Editing a minibinder against a bacterial O-acetyl-ADP-ribose deacetylase

The target was a bacterial O-acetyl-ADP-ribose deacetylase (regulator of RNase III), which contains a Macro domain.

Target sequence: MIRFIGFGNIFKLEGVSNYAHGCNCAGAMGRGIALEFKSKFPKMYDAYKALCRQNDFNLGDVFAYDYEDGVVFNLGTQKTWRTKADYKAIEKSLNNMLELCVRKKIYHVALPRIGAGLGGADWNKVKLIIHKVASSFEDVNIYVVENYKDVYLTQEKIKIA

Starting binder sequence: MSFYDEEERAALARQAERLLREGVDPEEVPAALYVMVVRPDGRRVILAPSERRVRRLLRRLER

Co-folded model of the target and the binder:
């Protein structure tokens, strides 16, 4: 099941402790929501940076970091921080992540606007990709927060947000 | 540890032992410890444990 939330904070959704975001494959988390992931998960950032330096994290890959209370899925969507997000990499990394979710029994994942903004992707096209990939993974609840608002959302409010 | 299956746990333990034998500072092991699975099409799934799980693993290896 997929839910699009017009305004919210991916880190403040009731009952959701697994998060995904789009990443470049060059080891930078210096802008936008990537800065918040780096700040919240500094050891994850160290590992991500090391993987990138070794060429072990590329387009379509998923780096899943276990942070004790949940998982952060780092999706290889952009070759470098300066290049546009790759639509095929977005699709393949989302598919890769959702397959992992089924195997690891992870049923709730929150996403921001993957690939849009600094990544240069058309958000309407990315939404269609998310919907397409999610259709094969009905057991995983996907919460897509389209615009940032620092508010805590209950499950009841998520249904009407 | 239900998140990691038996093979993944064994792989993490072997990797941690190798890093320690190579002289990696135990404090630096969490950033270098992961399981990598290469899918048939070449894409990778990389799983890294939390610092807490790594510290627990390292304590077991000391014995």
């Amino acid at each position: 099941m997929i839910r699009f939330i017009g305004f919210g904070n991916i880190f403040k959704l009731e009952g959701v402790s697994n998060y995904a975001h789009g990443c470049n494959c060059a080891g930078a988390m210096g802008r936008g929501i990537a800065l918040e992931f780096k700040s919240k998960f500094p050891k994850m950032y160290d590992a991500y940076k090391a993987l990138c330096r070794q060429n072990d994290f590329n387009l379509g890959d998923v780096f899943a970091y276990d942070y004790e209370d949940g998982v952060v899925f780092n999706l290889g969507t952009q070759k470098t921080w300066r290049t546009k997000a790759d639509y095929k990499a977005i699709e393949k990394s989302l598919n890769n992540m959702l397959e992992l979710c089924v195997r690891k029994k992870i049923y709730h994942v929150a996403l921001p606007r993957i690939g849009a903004g600094l990544g240069g992707a058309d958000w309407n096209k990315v939404k269609l990709i998310i919907h397409k990939v999610a259709s094969s993974f009905e057991d995983v609840n996907i919460y897509v927060v389209e615009n940032y608002k620092d508010v805590y959302l209950t499950q009841e409010k998520i249904k009407i947000a | 540890m239900s998140f990691y299956d038996e093979e993944e746990r064994a792989a993490l333990a072997r990797q941690a032992e190798r890093l320690l034998r190579e002289g990696v500072d135990p404090e630096e092991v969490p950033a270098a410890l992961y399981v990598m699975v290469v899918r048939p099409d070449g894409r990778r799934v990389i799983l890294a444990p939390s610092e807490r799980r790594v510290r627990r693993l390292l304590r077991r290896l000391e014995r």

All structures and binding effects here were computed rather than measured, so experiments might show something different.

Round 1. The starting binder served as the first template. E51->D shortened a glutamate in its third helix that rested against the target's K43. Predicted engagement of the target waned. The binder adopted a different pose, with the aspartate only grazing the target's Q54. The shorter side chain may have lacked the reach to stay with K43.

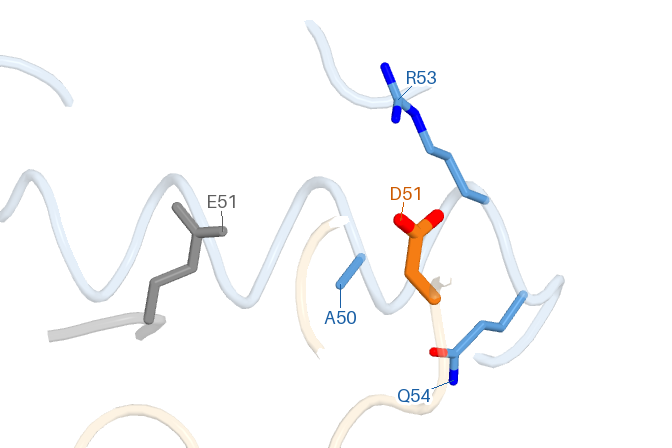
E51->D near the target's A50, R53 and Q54, with the old binder laid onto the new pose, the old side chain gray, the new one orange and target residues blue. These views use one predicted model apiece and draw its polar contacts as dashes; the text follows the consensus of the predictions, so the two can differ.

Round 2. I46->P altered the binder's second strand, where isoleucine lay against the target's L51 and F63 and made backbone hydrogen bonds with its V62 and A64. Relative to the template, the variant was predicted to bind worse. Proline kept the side-chain contacts and the bond to A64 but lost the bond to V62. It has no amide hydrogen to donate, which likely weakened the pairing between binder and target strands.

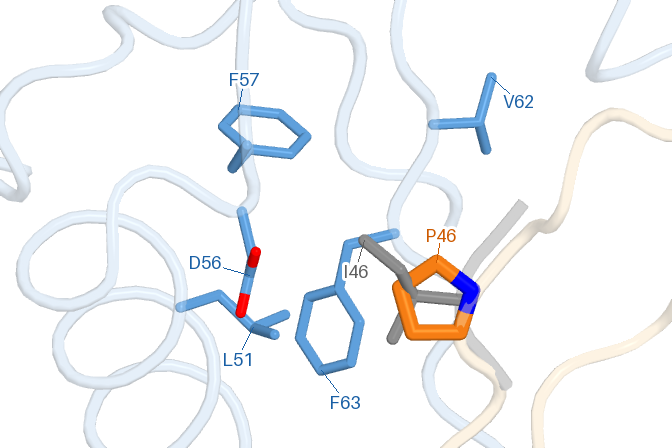
I46->P with the target's L51, D56, F57, V62 and F63.

Round 3. E8->D shortened a first-helix residue that formed a salt bridge with the target's K104. The variant was expected to bind the target less well. The bridge survived, so the contacts did not explain the loss, though aspartate is generally less at home in a helix than glutamate.

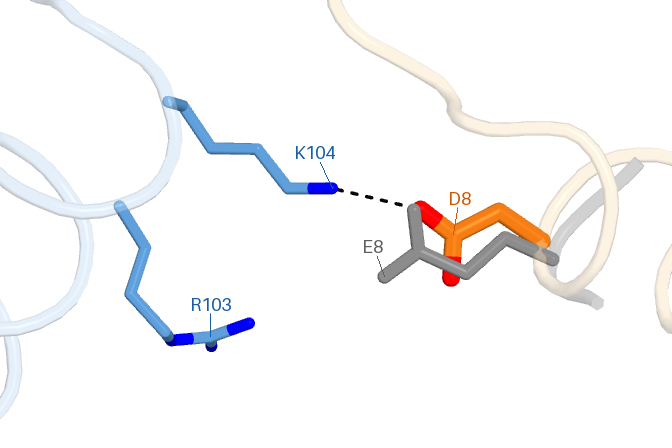
E8->D with the target's R103 and K104.

Round 4. I46->A trimmed the strand residue that touched the target's L51 and F63 and paired with its V62 and A64. Think of this as a neutral edit for predicted binding. Alanine kept all those partners, and the template was left as it was. Taken with the proline result, this suggested that the backbone mattered more here than side-chain bulk.

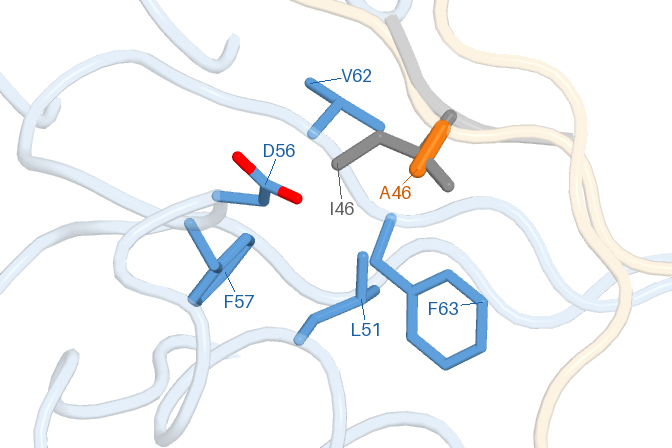
I46->A with the target's L51, D56, F57, V62 and F63.

Round 5. F3->L changed the binder's N-terminal loop, where phenylalanine touched the target's V71 and K104 and its backbone hydrogen-bonded to K104. The computed result was parity with the template. Leucine preserved these interactions and also met the target's D66, so the aromatic ring seemed dispensable. The edit was not carried forward.

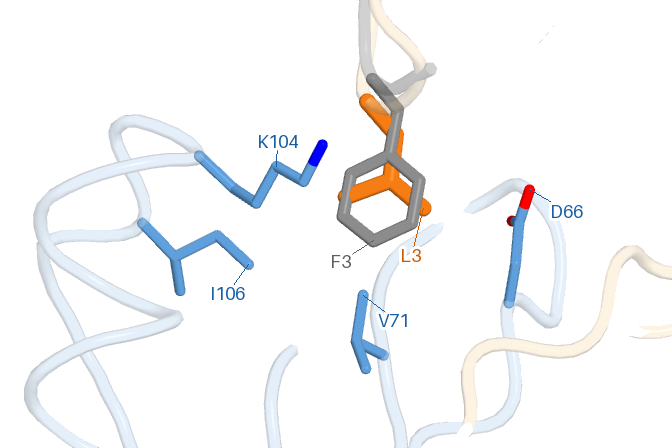
F3->L with the target's D66, V71, K104 and I106.

Round 6. S50->T added a methyl group in the loop after the second strand, where serine bonded to the backbone of the target's D66 and sat against its Y67 and E68. Interaction with the target was predicted to be disfavoured. Threonine kept those contacts and added a hydrogen bond to E68, but the binder's E51 left the target's K43, and the binder's Y34 lost its hydrogen bond to the target's Q54. The branched side chain may have nudged the binder out of position.

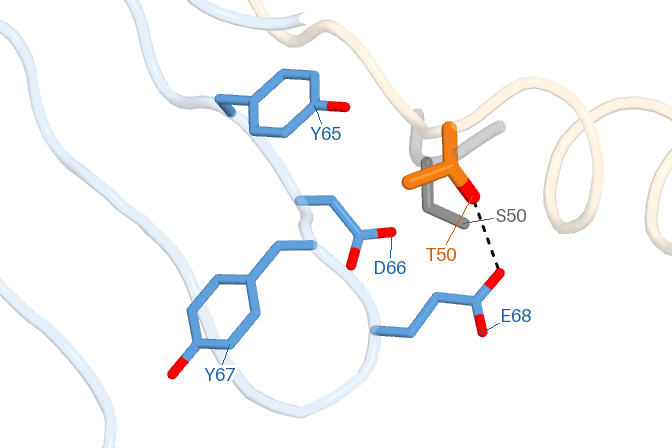
S50->T with the target's Y65, D66, Y67 and E68.

Round 7. A31->W put a large ring in the second helix, where alanine touched the target's D46. Modelled engagement of the target weakened. Tryptophan found no partner beyond D46, and the binder's R53 stopped resting against the target's D66. An acidic side chain probably offered the large hydrophobic ring little in return.

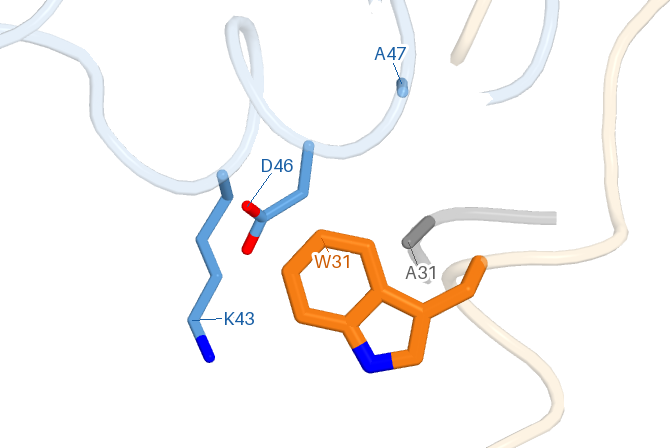
A31->W with the target's K43, D46 and A47.

Round 8. P49->H replaced a loop proline that only brushed the target's Y65 and D66. Compared with the template, the variant was predicted to bind less well. Histidine settled against D66, but the binder lost its Y4 hydrogen bond to that residue, its R44 salt bridge to the target's D61 and its E51 contact with the target's K43. Proline's rigidity may have held the loop in a useful shape.

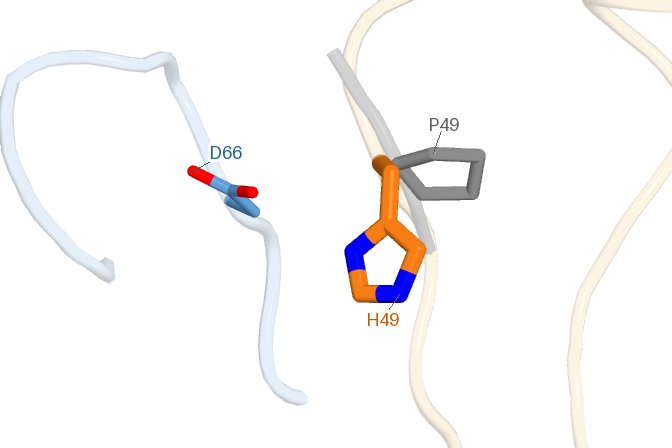
P49->H with the target's D66.

Round 9. F3->D put a negative charge in place of the ring that lay against the target's V71 and K104. The variant was expected to bind the target better, and it became the template. Aspartate kept the backbone bond to K104 and formed a salt bridge with the target's K105. The binder's M1 now touched K104 and bonded to the target's D66, while the binder's Y4 and S50 lost their hydrogen bonds to D66. Since leucine had made little difference, charge matching with the lysines was the likely benefit.

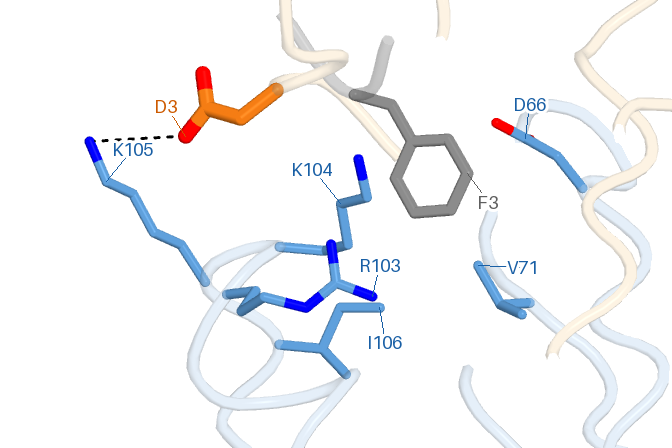
F3->D with the target's D66, V71, R103, K104, K105 and I106.

Round 10. V45->F enlarged a second-strand residue that rested on the target's L100. This was a downgrade to predicted binding. Phenylalanine still touched L100 and also reached the target's N96, with no contacts lost elsewhere. The contacts gave no clear cause, although the ring may have fitted awkwardly between the strand and the target's helix.

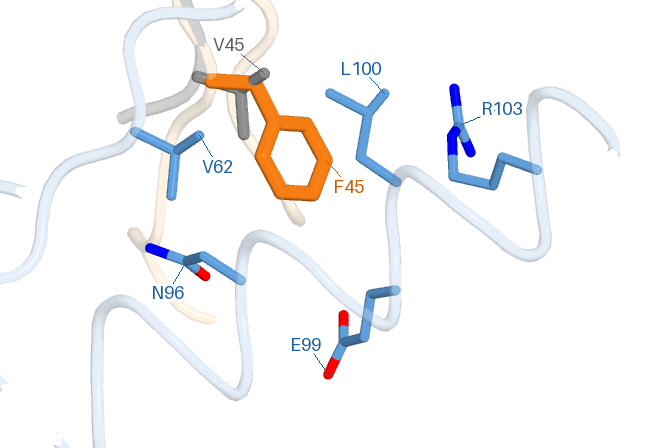
V45->F with the target's V62, N96, E99, L100 and R103.

Round 11. E51->A removed a carboxylate that, in this template, formed a salt bridge with the target's K43. The glutamate also bonded through its backbone to the target's E68, whose like charge lay nearby. The prediction was a loss relative to the template. Alanine held no lasting contact, and the binder's D3 let go of the target's K104 and K105. As with aspartate, losing K43 seemed costly, apparently outweighing any relief from repulsion.

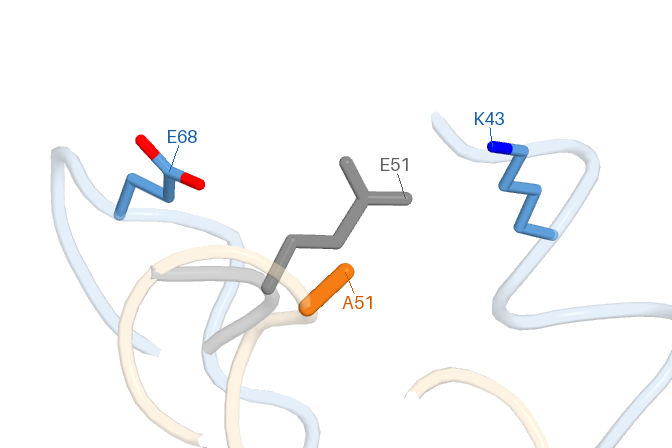
E51->A with the target's K43 and E68.

Round 12. I46->A was tried again, now with D3 in the binder. Isoleucine still lay against the target's L51 and F63 and paired with its V62 and A64. Interaction with the target was predicted to be essentially unaffected. Alanine retained every partner, supporting the view that a small side chain sufficed. The template kept isoleucine.

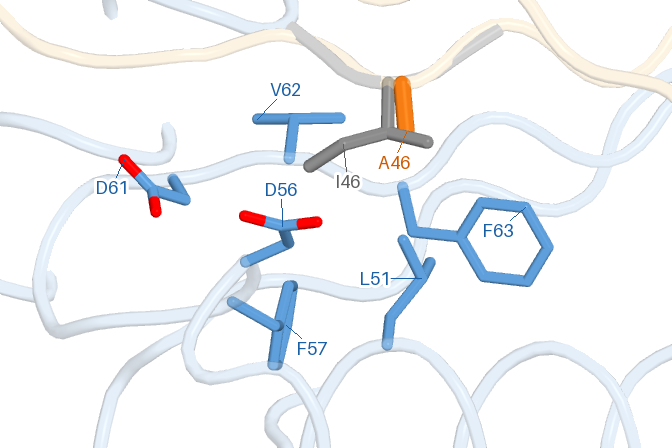
I46->A with the target's L51, D56, F57, D61, V62 and F63.

Round 13. D3->V removed the charge that paired with the target's K105, at a position whose backbone bonded to the target's K104. Predicted engagement of the target waned. Valine kept the backbone bond and leaned on K104, but the salt bridge was gone. This strengthened the inference that an acid suited the site better than a hydrophobic group.

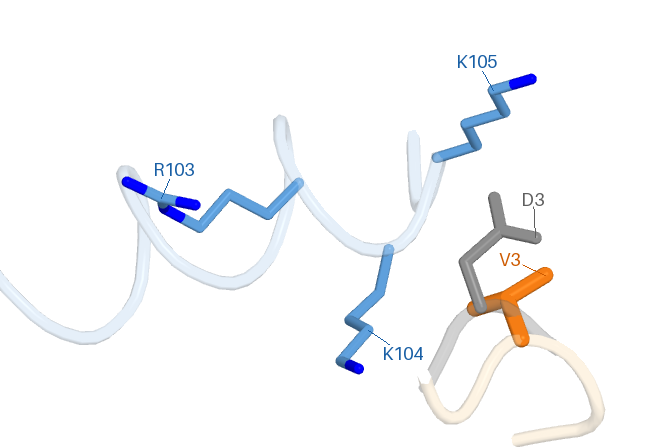
D3->V with the target's R103, K104 and K105.

Round 14. Y34->M replaced a loop tyrosine that touched the target's L51 and hydrogen-bonded to its Q54. Relative to the template, the variant was predicted to bind better, and it became the new template, carrying D3 along. Methionine gave up the hydrogen bond but nestled against the target's A47, L51 and F63. Its flexible, nonpolar chain likely fitted this hydrophobic patch well enough to offset that loss and some lost contacts at the binder's R43 and R44.

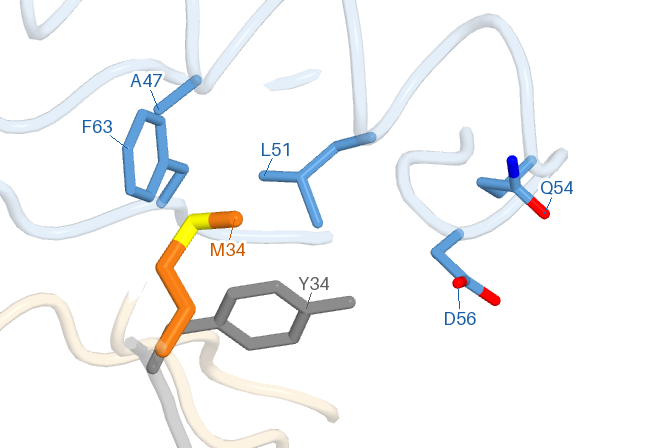
Y34->M with the target's A47, L51, Q54, D56 and F63.

Round 15. V45->A shrank the strand residue lying on the target's L100. The variant was expected to bind the target worse. Alanine only skimmed the target's V62, N96 and L100, and the binder's R43 drew away from N96. With both a larger and a smaller replacement faring worse, valine appeared well matched to the space, and its branched shape also suits a strand.

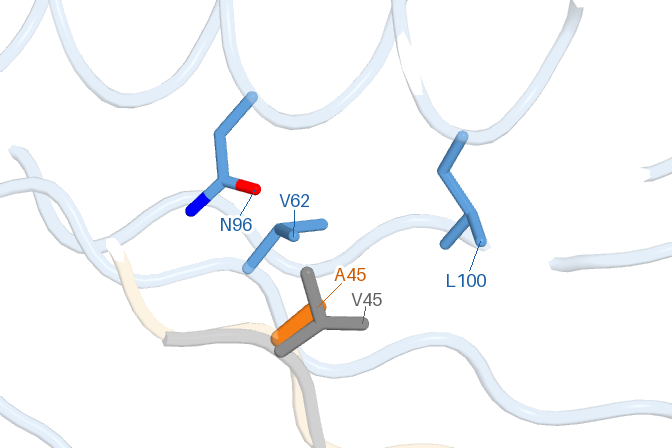
V45->A with the target's V62, N96 and L100.

Round 16. Y4->F removed the hydroxyl from an N-terminal loop residue that by now only grazed the target's K104. Think of this as a downgrade to expected binding. Phenylalanine was equally peripheral, so the local contacts offered no explanation. The effect may have been indirect, since the binder's M1 lost its bond to the target's D66 and the binder's E51 lost its bridge to the target's K43.

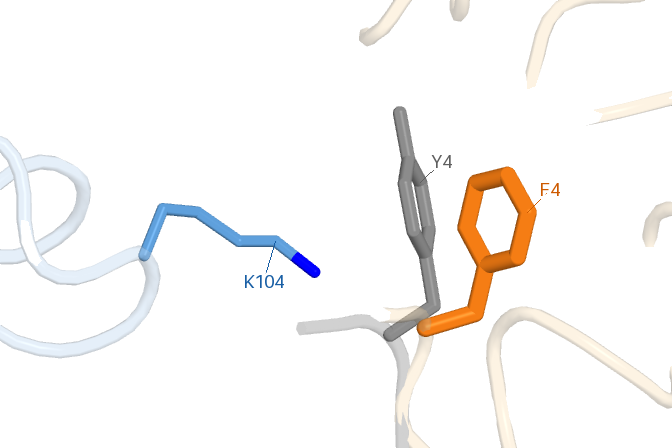
Y4->F with the target's K104.

Round 17. R44->D reversed a charge in the second strand. Arginine formed a salt bridge with the target's D61, while its backbone bonded to the target's V62 and N96. The computed result was a large loss relative to the template. The variant could not be placed reliably on the target, so no new contacts could be read. An aspartate facing the target's D61 and nearby D56 would likely have turned attraction into repulsion.

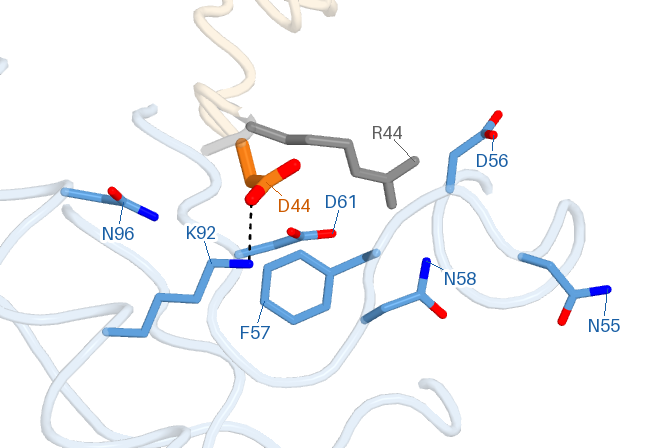
R44->D with the target's N55, D56, F57, N58, D61, K92 and N96.

Round 18. D5->M exchanged an N-terminal loop acid, in only faint contact with the target's K104, for a nonpolar residue. Interaction with the target was predicted to be disfavoured. Methionine merely brushed the target's R103, and the binder's M1 and D3 lost their backbone bonds to the target's D66 and K104, respectively. The aspartate may have helped hold the loop near this basic patch without pairing directly.

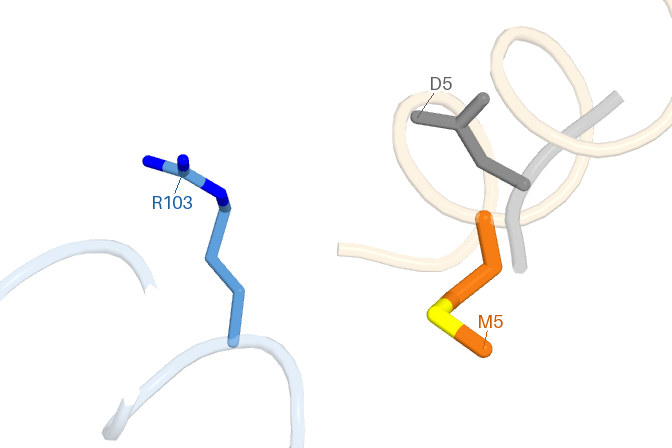
D5->M with the target's R103.

Round 19. L47->T put a smaller, polar side chain in the second strand, where leucine rested on the target's L100. Predicted engagement of the target fell sharply. Threonine made only glancing contact with the target's A64 and L100. The binder also lost those same M1 and D3 backbone bonds, along with its R43 hydrogen bond to the target's N95. Leucine probably supplied a hydrophobic anchor that steadied the wider interface.

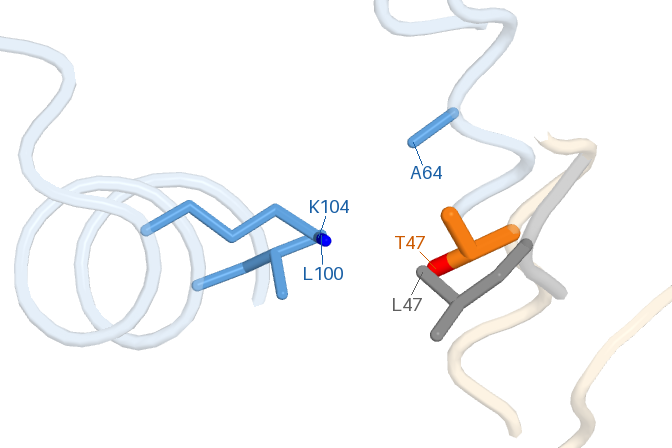
L47->T with the target's A64, L100 and K104.

The best design overall was the template from round 14, carrying F3->D + Y34->M, and it was predicted to bind better than the starting binder, with a confidently modelled interface.

Final binder sequence: MSDYDEEERAALARQAERLLREGVDPEEVPAALMVMVVRPDGRRVILAPSERRVRRLLRRLER

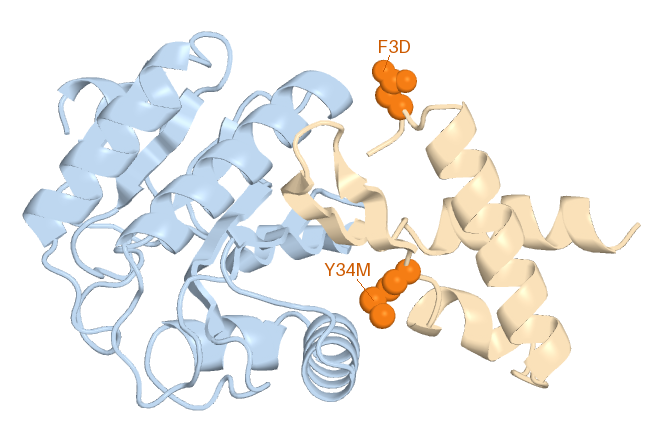
The whole final complex, with the target pale blue, the binder pale orange and the side chains that differ from the start as orange spheres.

The predictions favoured a binder that paired its second strand with the target's backbone at V62, A64 and D66. Along that strand, they preferred arginine at binder position 44 facing the target's D61, and valine at 45 and leucine at 47 against the target's L100. Position 46 accepted isoleucine or alanine, both of which kept the backbone pairing intact.

Around the strand, the predictions favoured a flexible nonpolar residue at binder position 34 for the target's A47, L51 and F63. They also favoured acids facing the target's lysines: aspartate at binder position 3 for K105, and glutamate at 8 for K104 and at 51 for K43.

The edits most strongly disfavoured were an acid at binder position 44 and the small, polar threonine at 47. The predictions also argued against proline at 46, resizing 45, shortening either glutamate, adding bulk at 31, and the substitutions tried in the loops at 4, 5, 49 and 50. An added contact did not by itself improve predicted binding, and the gains came where side-chain chemistry matched the target surface.